# Nanobody design against UPF0102 protein UB51_13115

The target is UB51_13115, a UPF0102 family protein from Paenibacillus. Its site consists of a helix face and the neighbouring loops and strands.

Target sequence: MNGQMHNNTRKQKGAAAEEAAALHLIAEGYHILDRNWRCRSGELDIVACKDDVIVIVEVRSRTGNTTQFGTPAESVNARKMSQVRKTAEVYLYYKQIETQTIRFDVMAVNLNKELTVLKMEHILDAF

Starting nanobody: QVQLQESGGGLVQAGGSLRLSCTASGRTSRLAVMGWFRQAPGKEREFVATVFLKIGITDYADSVKGRFTISRDNAKNTVYLQMNSLKPEDTAVYYCAAAEDPTAVEAEEYDYWGQGTQVTVSS

Here is the predicted structure of the unmutated complex.
């Protein structure tokens, strides 16, 4: 009798997507440096590194059984892209990280009602 | 403790180009961002362009995007503003500014200022 899934709030879906994205990155050999890092200039969802590349990963999620990526939920508009780039400068400054290369990626996550990952796509150099 | 020296202003016809330079001296190691503001007579000082000093990410006011390019030469502690396709509305005193706080946005948040250089664009 406890098998009926409840619809989840937007916040709960976002958190599940970010956790799934972080685990995926770790499995692909990334080291997670920070998550949900905030300053006045904006927020970074995931900061990771691999092979001396600092990677800022913006996580996008949606729910349902669709497998189509490339929708508005998988893209980052120009204002958000600018905000994330500026926030990355602030991050590197405060963390005193010697940068060699920085990359901005999108992790598109499709979840079902139970917050199970149906599909994940790591879009490198998305912006 | 940081001094900023601008150069490169002048009179130019509409459609022309100028290159502004700003050299920082003194205790420059704590600077996080450098850039340019401008002030036309009777108007408030407005943002033009910045370059962050860690990675070199740039930002521009919408009114100058595609026409102005900010760049830096770290070895000389110098930033440049290449201004192309100048318009009469670009006429202003241009001020170099620098901040130790990388989140500075408004002019009031910038710690160091140059004396300004006049740019006049004739029609």
């Amino acid at each position: 009798m406890n098998g009926q899934m409840h619809n989840n709030t937007r916040k709960q879906k976002g958190a599940a997507a970010e956790e799934a994205a972080a685990l995926h990155l770790i499995a692909e050999g990334y080291h997670i440096l920070d998550r949900n890092w905030r300053c006045r200039s904006g927020e970074l969802d995931i900061v990771a590194c691999k092979d001396d590349v600092i990677v800022i990963v913006e996580v996008r999620s949606r729910t349902g059984n669709t497998t189509q990526f490339g929708t508005p939920a998988e893209s980052v508009n120009a204002r958000k892209m600018s905000q994330v780039r500026k926030t990355a400068e602030v991050y590197l400054y405060y963390k005193q990280i010697e940068t060699q290369t920085i990359r901005f990626d999108v992790m598109a996550v499709n979840l079902n009602k139970e917050l199970t990952v149906l599909k994940m796509e790591h879009i490198l150099d998305a912006f | 403790q940081v001094q900023l020296q601008e150069s490169g202003g002048g009179l130019v016809q509409a459609g022309g180009s100028l290159r502004l330079s700003c050299t920082a001296s003194g205790r420059t190691s704590r600077l996080a961002v450098m850039g340019w503001f401008r002030q036309a007579p009777g108007k408030e000082r407005e943002f033009v362009a910045t370059v962050f000093l860690k990675i070199g990410i740039t930002d521009y006011a919408d009114s100058v995007k595609g026409r102005f390019t900010i760049s830096r030469d770290n070895a000389k502690n110098t930033v440049y503003l290449q201004m192309n396709s100048l318009k009469p509305e670009d006429t202003a005193v241009y001020y170099c500014a620098a901040a130790e706080d990388p989140t500075a946005v408004e002019a009031e948040e910038y710690d160091y200022w140059g004396q300004g250089t006049q740019v006049t664009v004739s029609s």

All structures and binding effects here are computed, not measured. Residues are numbered sequentially along each chain, without an antibody numbering scheme. Each design makes its swaps in the current lead, the best nanobody so far, and is compared with it.

## The target's Arg40 loop and helix face

Problem: How would you characterise the impact of Glu109 to Gln on the bound state?

Solution: The bound state is predicted to be destabilised. Glu109, in CDR3, forms a salt bridge with target Arg40. Glutamine has a similar shape but no charge, and the variant cannot be placed reliably, so the charge probably matters. The starting design remains the current lead.

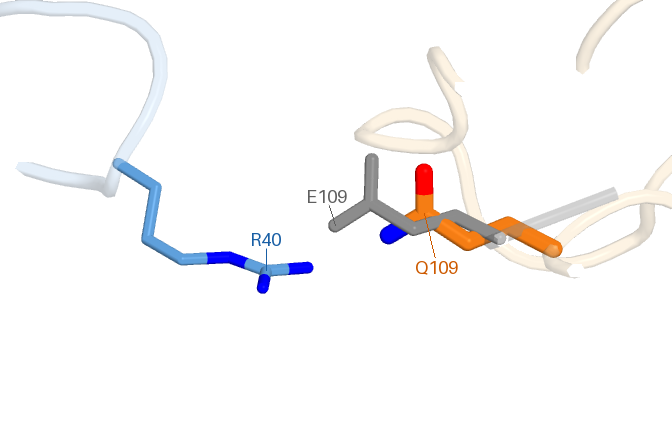
Glu109 to Gln beside target Arg40, with the old side chain gray, the new one orange and target residues blue. Throughout, dashed lines are the polar contacts of just the one model drawn; the text goes by what most predictions agree on, which may be fewer bonds.

Problem: Does Phe52 to Lys affect how the nanobody binds?

Solution: It seems to: predicted binding weakens, and the swap is dropped. The CDR2 ring lies against target Lys86 and Glu89. With lysine, no dependable pose emerges. A flexible, charged chain may be a poor substitute for that flat surface.

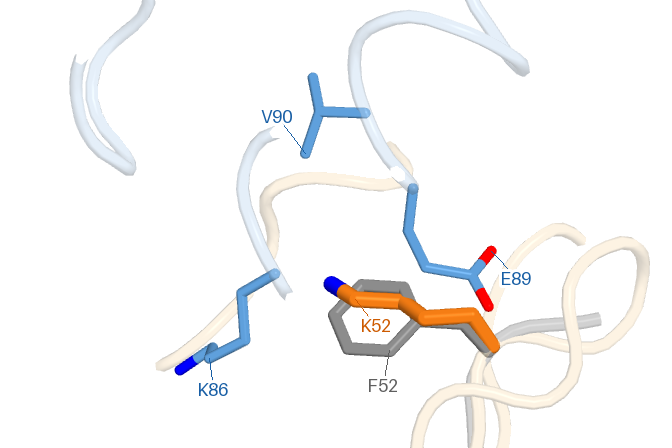
Phe52 to Lys, overlaid on the earlier pose, with target Lys86, Glu89 and Val90.

Problem: What's the verdict on Ile55 to Lys together with Pro102 to Ile?

Solution: Unfavourable, with weaker predicted binding. Ile55 in CDR2 contacts target Glu89, Leu92 and Ile102, while Pro102 in CDR3 rests against target Val90, Tyr93 and Tyr94. Both patches are largely hydrophobic. The variant's placement is uncertain, and either swap could be responsible. Neither is kept.

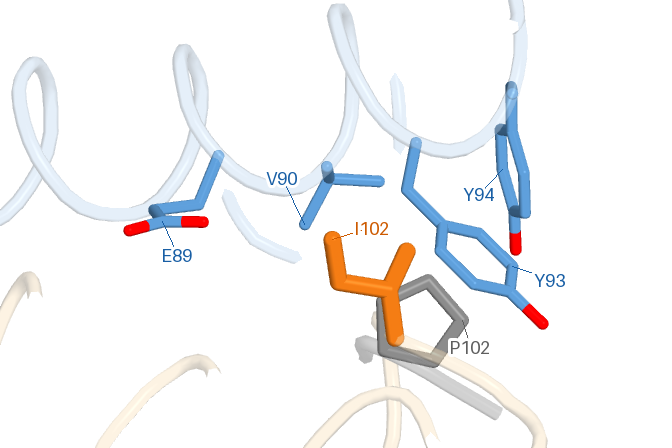
Pro102 to Ile, overlaid on the earlier pose, with target Val90, Tyr93 and Tyr94.

Problem: True or false: the Ala32 to Pro variant binds less tightly than the current lead.

Solution: False; it is predicted to bind more tightly, and becomes the current lead. Both side chains touch target Tyr93, and binder Arg30 loses its backbone hydrogen bond to that tyrosine, so the contacts do not explain the gain. Proline may stiffen CDR1 in a useful shape.

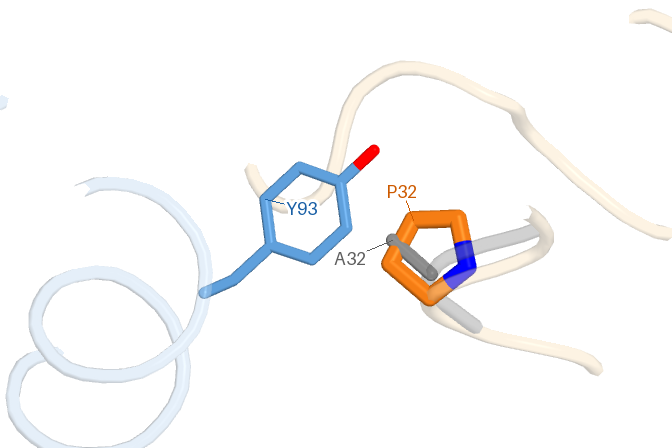
Ala32 to Pro beside target Tyr93.

## CDR2 around target Glu89

Problem: Is Lys54 to Ile, combined with Val105 to Thr, harmful or helpful to the complex?

Solution: Very helpful, by prediction, and both swaps enter the current lead. Lys54 touches target Leu92 and Tyr93 and forms a salt bridge with target Glu98. Isoleucine gives up the bridge, keeps the hydrophobic contacts and adds a backbone hydrogen bond to target Glu89. Binder Leu53 now reaches target Tyr93, and binder Asp59 sits closer against target Lys86. Position 105, in CDR3, only grazes target Arg40 before and after. The contacts point towards position 54, but neither swap is tested alone.

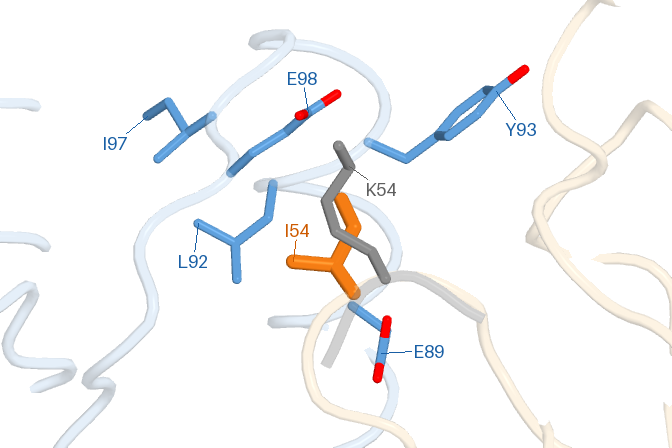
Lys54 to Ile with target Glu89, Leu92, Tyr93 and Glu98.

Problem: Would Phe52 to His, with Ile54 to Pro, hurt the nanobody's grip?

Solution: Yes, predicted binding is much weaker, and both swaps are discarded. No trustworthy pose remains to show what becomes of their contacts with target Glu89, Leu92 and Tyr93. Histidine is smaller and more polar than phenylalanine, and proline cannot donate a backbone hydrogen bond as Ile54 presumably does to target Glu89. Either could do the damage.

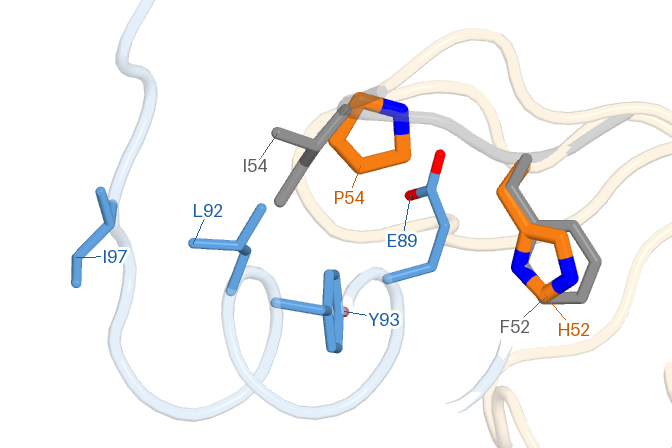
Ile54 to Pro and Phe52 to His, overlaid on the earlier pose, with target Glu89, Leu92 and Tyr93.

Problem: What does Phe52 to Leu do to the bound state?

Solution: The modelled bound state is strongly destabilised, so Phe52 stays. Leucine still touches target Glu89 and also reaches Lys86, but the loop's contacts shift. Binder Leu53 and Ile54 make new contacts with target Glu89, while side-chain contacts vanish between binder Leu53 and target Tyr93, binder Ile55 and target Ala88, and binder Ile57 and target Glu89. Hydrophobicity alone seems insufficient: the ring may help seat CDR2.

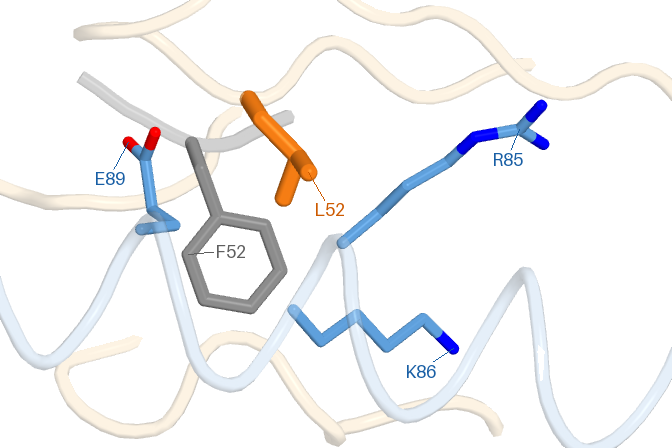
Phe52 to Leu with target Arg85, Lys86 and Glu89.

## Around target Tyr93 and Lys86

Problem: Tell me whether Pro102 to Val affects binding.

Solution: It seems to: predicted binding weakens sharply, and the swap is rejected. Valine leaves proline's place against target Val90, Tyr93 and Tyr94 and makes a backbone hydrogen bond to target Ser41 instead. Binder Asp101 picks up target Cys39 and Arg40, while binder Ile57 lets go of target Glu89. Proline probably both fits the patch and holds CDR3 in shape.

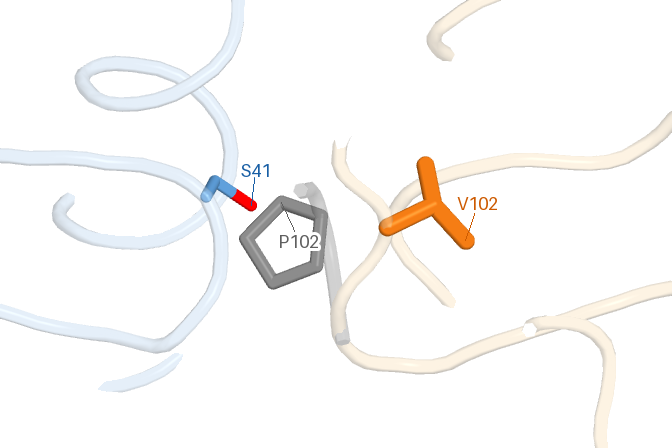
Pro102 to Val near target Ser41, with the old binder overlaid on the new pose.

Problem: What's the verdict on Leu53 to Glu?

Solution: Neutral. Predicted binding is about the same, and the current lead stands. Leucine's contact with target Tyr93 gives way to a glancing approach to target Glu89 and Tyr93, while binder Arg30 settles against the tyrosine. This CDR2 side chain appears dispensable.

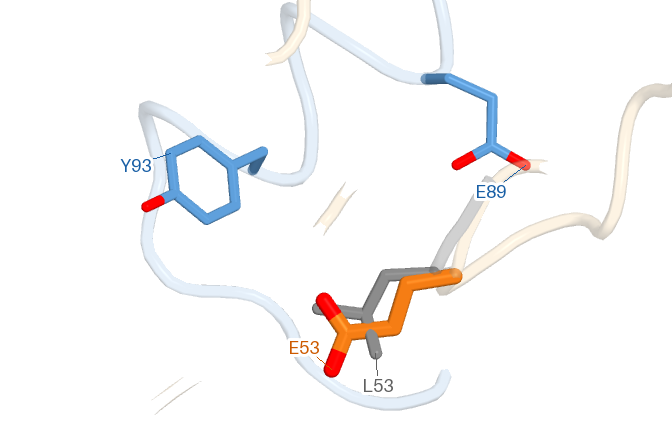
Leu53 to Glu with target Glu89 and Tyr93.

Problem: True or false: the Arg30 to Lys variant binds less tightly than the current lead.

Solution: False; predicted binding is roughly equal, and the swap is not adopted. In the current lead, Arg30 of CDR1 again has a backbone hydrogen bond to target Tyr93, plus a salt bridge with target Glu98. Lysine makes no lasting contact, suggesting these interactions add little.

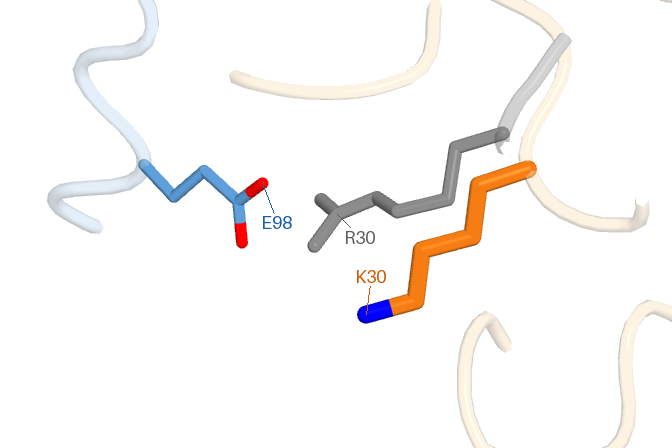
Arg30 to Lys near target Glu98.

Problem: Is Phe52 to Tyr harmful or helpful?

Solution: Neither; it is predicted to be roughly neutral, so phenylalanine stays. Tyrosine keeps the contact with target Glu89 and also touches Lys86. Unlike lysine and leucine, it preserves the six-membered aromatic ring, which is probably what this position needs.

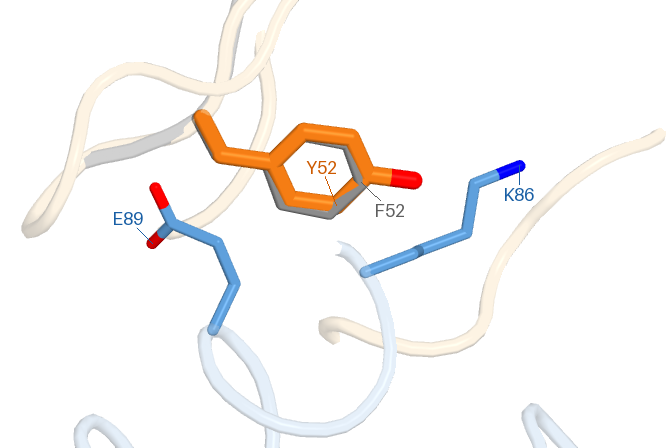
Phe52 to Tyr with target Lys86 and Glu89.

Problem: Would Phe52 to Tyr, paired with Pro102 to Ile, hurt the grip?

Solution: Yes, the expected grip is far weaker, and the pair is dropped. Tyr52 hydrogen-bonds to target Lys86, which loses its salt bridge with binder Asp59. The new isoleucine touches target Glu89, Val90 and Tyr93 but misses Tyr94. Since Tyr52 alone is neutral, losing proline is the likely cause, consistent with the valine result.

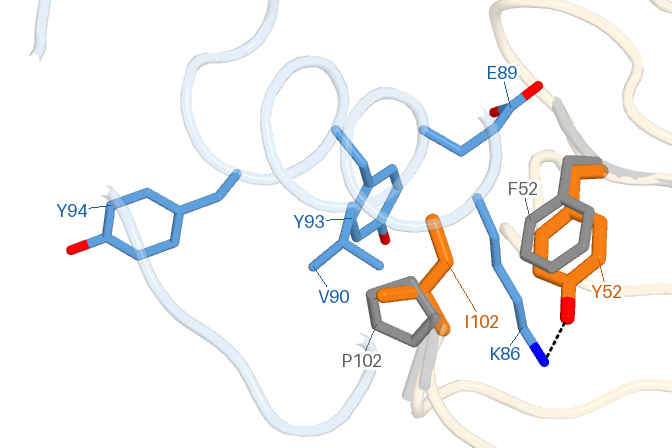
Pro102 to Ile and Phe52 to Tyr with target Lys86, Glu89, Val90, Tyr93 and Tyr94.

Problem: How would you characterise the impact of Thr105 to Glu?

Solution: The computed bound state is about as stable as before, and Thr105 stays. Threonine only brushes target Arg40, whereas glutamate forms a salt bridge with target Lys86. However, binder Asp59 loses its own bridge to that lysine, and binder Thr103 its backbone hydrogen bond to target Arg40. Gains and losses plausibly cancel.

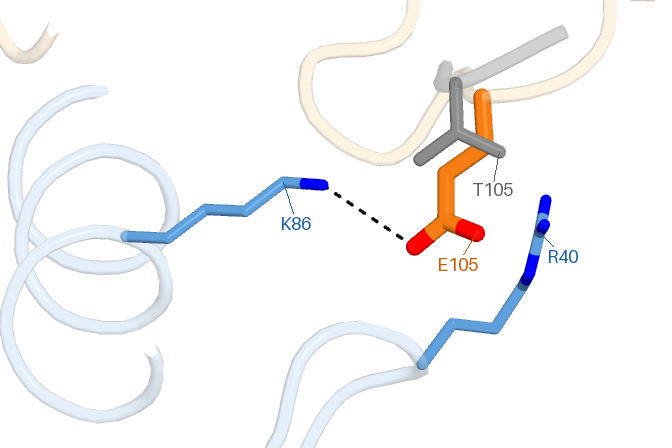
Thr105 to Glu with target Arg40 and Lys86.

## Along the target helix from Arg85

Problem: Does Ile57 to Thr affect binding?

Solution: It seems to: predicted binding improves, making this the current lead. Threonine keeps isoleucine's contacts with target Arg85 and Glu89, including the backbone hydrogen bond. It adds contact with target Lys86 and a further hydrogen bond to Glu89, though binder Thr103 loses one to target Arg40. A small, hydroxyl-bearing side chain probably suits this charged stretch better.

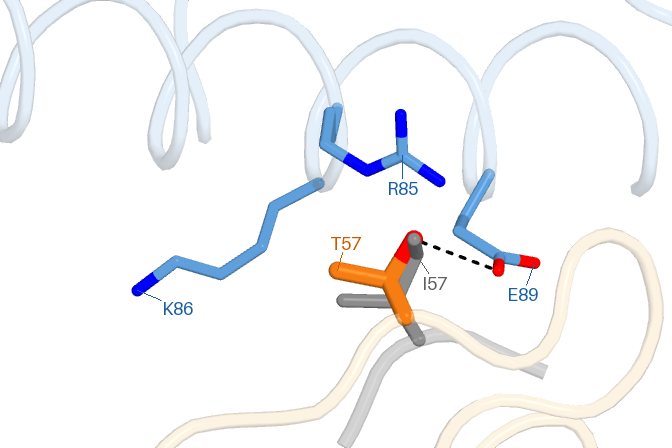
Ile57 to Thr with target Arg85, Lys86 and Glu89.

Problem: What's the verdict on Arg30 to Asn?

Solution: Neutral, with predicted binding essentially unchanged; Arg30 stays. Asparagine holds none of arginine's contacts with target Tyr93 and Glu98, and binder Ile54 also slips off Tyr93. As with lysine, the position seems to contribute little.

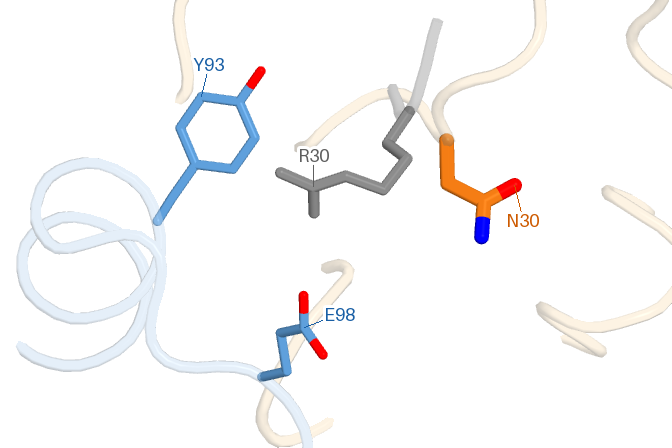
Arg30 to Asn with target Tyr93 and Glu98.

Problem: True or false: with Thr57 in place, Phe52 to Tyr loosens binding.

Solution: False; modelled binding is roughly equal, and the current lead is retained. Both rings lie against target Lys86 and Glu89, so the hydroxyl again seems tolerated but unrewarded.

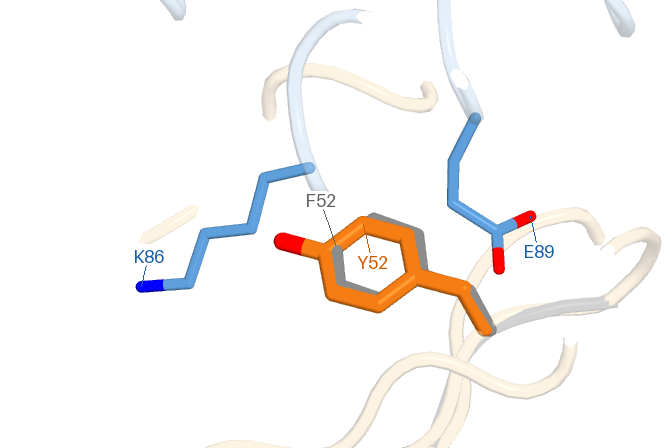
Phe52 to Tyr beside target Lys86 and Glu89.

Problem: Is Phe52 to Asn, together with Ile54 to Leu, harmful or helpful?

Solution: Very harmful, by prediction, and neither swap is kept. Phe52 covers target Lys86 and Glu89, and Ile54 contacts target Glu89, Leu92, Tyr93 and Glu98. The variant finds no convincing pose. Losing the ring fits the earlier results at position 52, but leucine's different branching could also contribute.

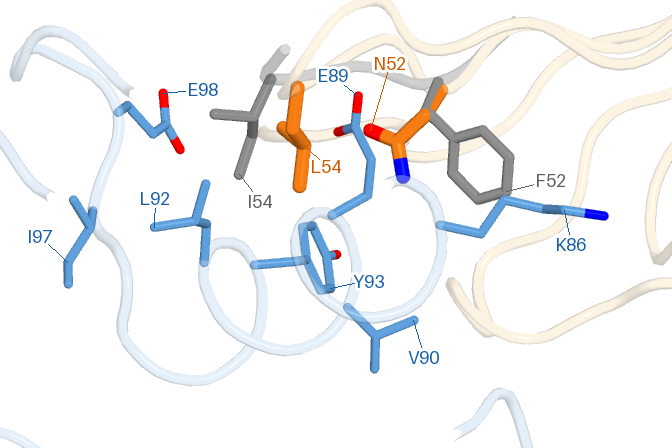
Ile54 to Leu and Phe52 to Asn, overlaid on the earlier pose, with target Lys86, Glu89, Leu92 and Tyr93.

Problem: Would Ile55 to Pro hurt the grip?

Solution: Yes, predicted binding falls steeply, so Ile55 stays. It nestles among target Ala88, Glu89, Leu92, Ile102 and Phe104, with a backbone hydrogen bond to Glu89. The proline variant cannot be positioned with confidence. Proline has less reach and no backbone NH, so it probably compromises both kinds of contact.

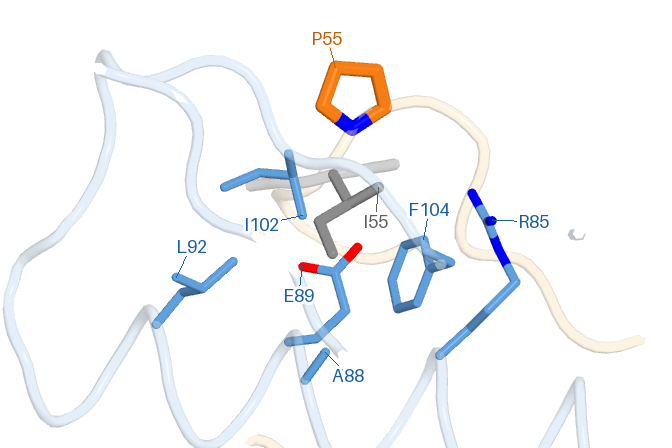
Ile55 to Pro, overlaid on the earlier pose, with target Ala88, Glu89, Leu92, Ile102 and Phe104.

## The whole interface

The best design carries Ala32 to Pro, Lys54 to Ile, Ile57 to Thr and Val105 to Thr. It is predicted to bind far better than the start, with a confidently modelled interface.

Final nanobody: QVQLQESGGGLVQAGGSLRLSCTASGRTSRLPVMGWFRQAPGKEREFVATVFLIIGTTDYADSVKGRFTISRDNAKNTVYLQMNSLKPEDTAVYYCAAAEDPTATEAEEYDYWGQGTQVTVSS

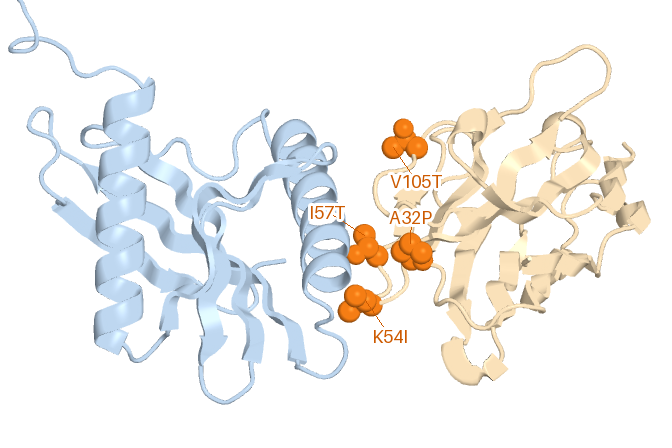
The final complex, with the target pale blue, the binder pale orange and side chains that differ from the start as orange spheres.

The predictions favour a CDR2 whose backbone hydrogen-bonds to target Glu89 through binder positions 54 to 57. They favour phenylalanine or tyrosine at 52, isoleucine at 55 in the hydrophobic pocket, and threonine at 57 against the charged part of the helix. Isoleucine at 54 looks suitable, though it arrives only alongside Thr105.

Around target Tyr93, they favour proline at binder positions 32 and 102, and opposite target Arg40, a negative charge at binder position 109. Binder positions 30, 53 and 105 tolerate the swaps tried, and a salt bridge gained or lost there need not change predicted binding. The swaps to avoid are those that remove the aromatic ring at 52, put proline at 55, replace Pro102 with a branched side chain or neutralise Glu109.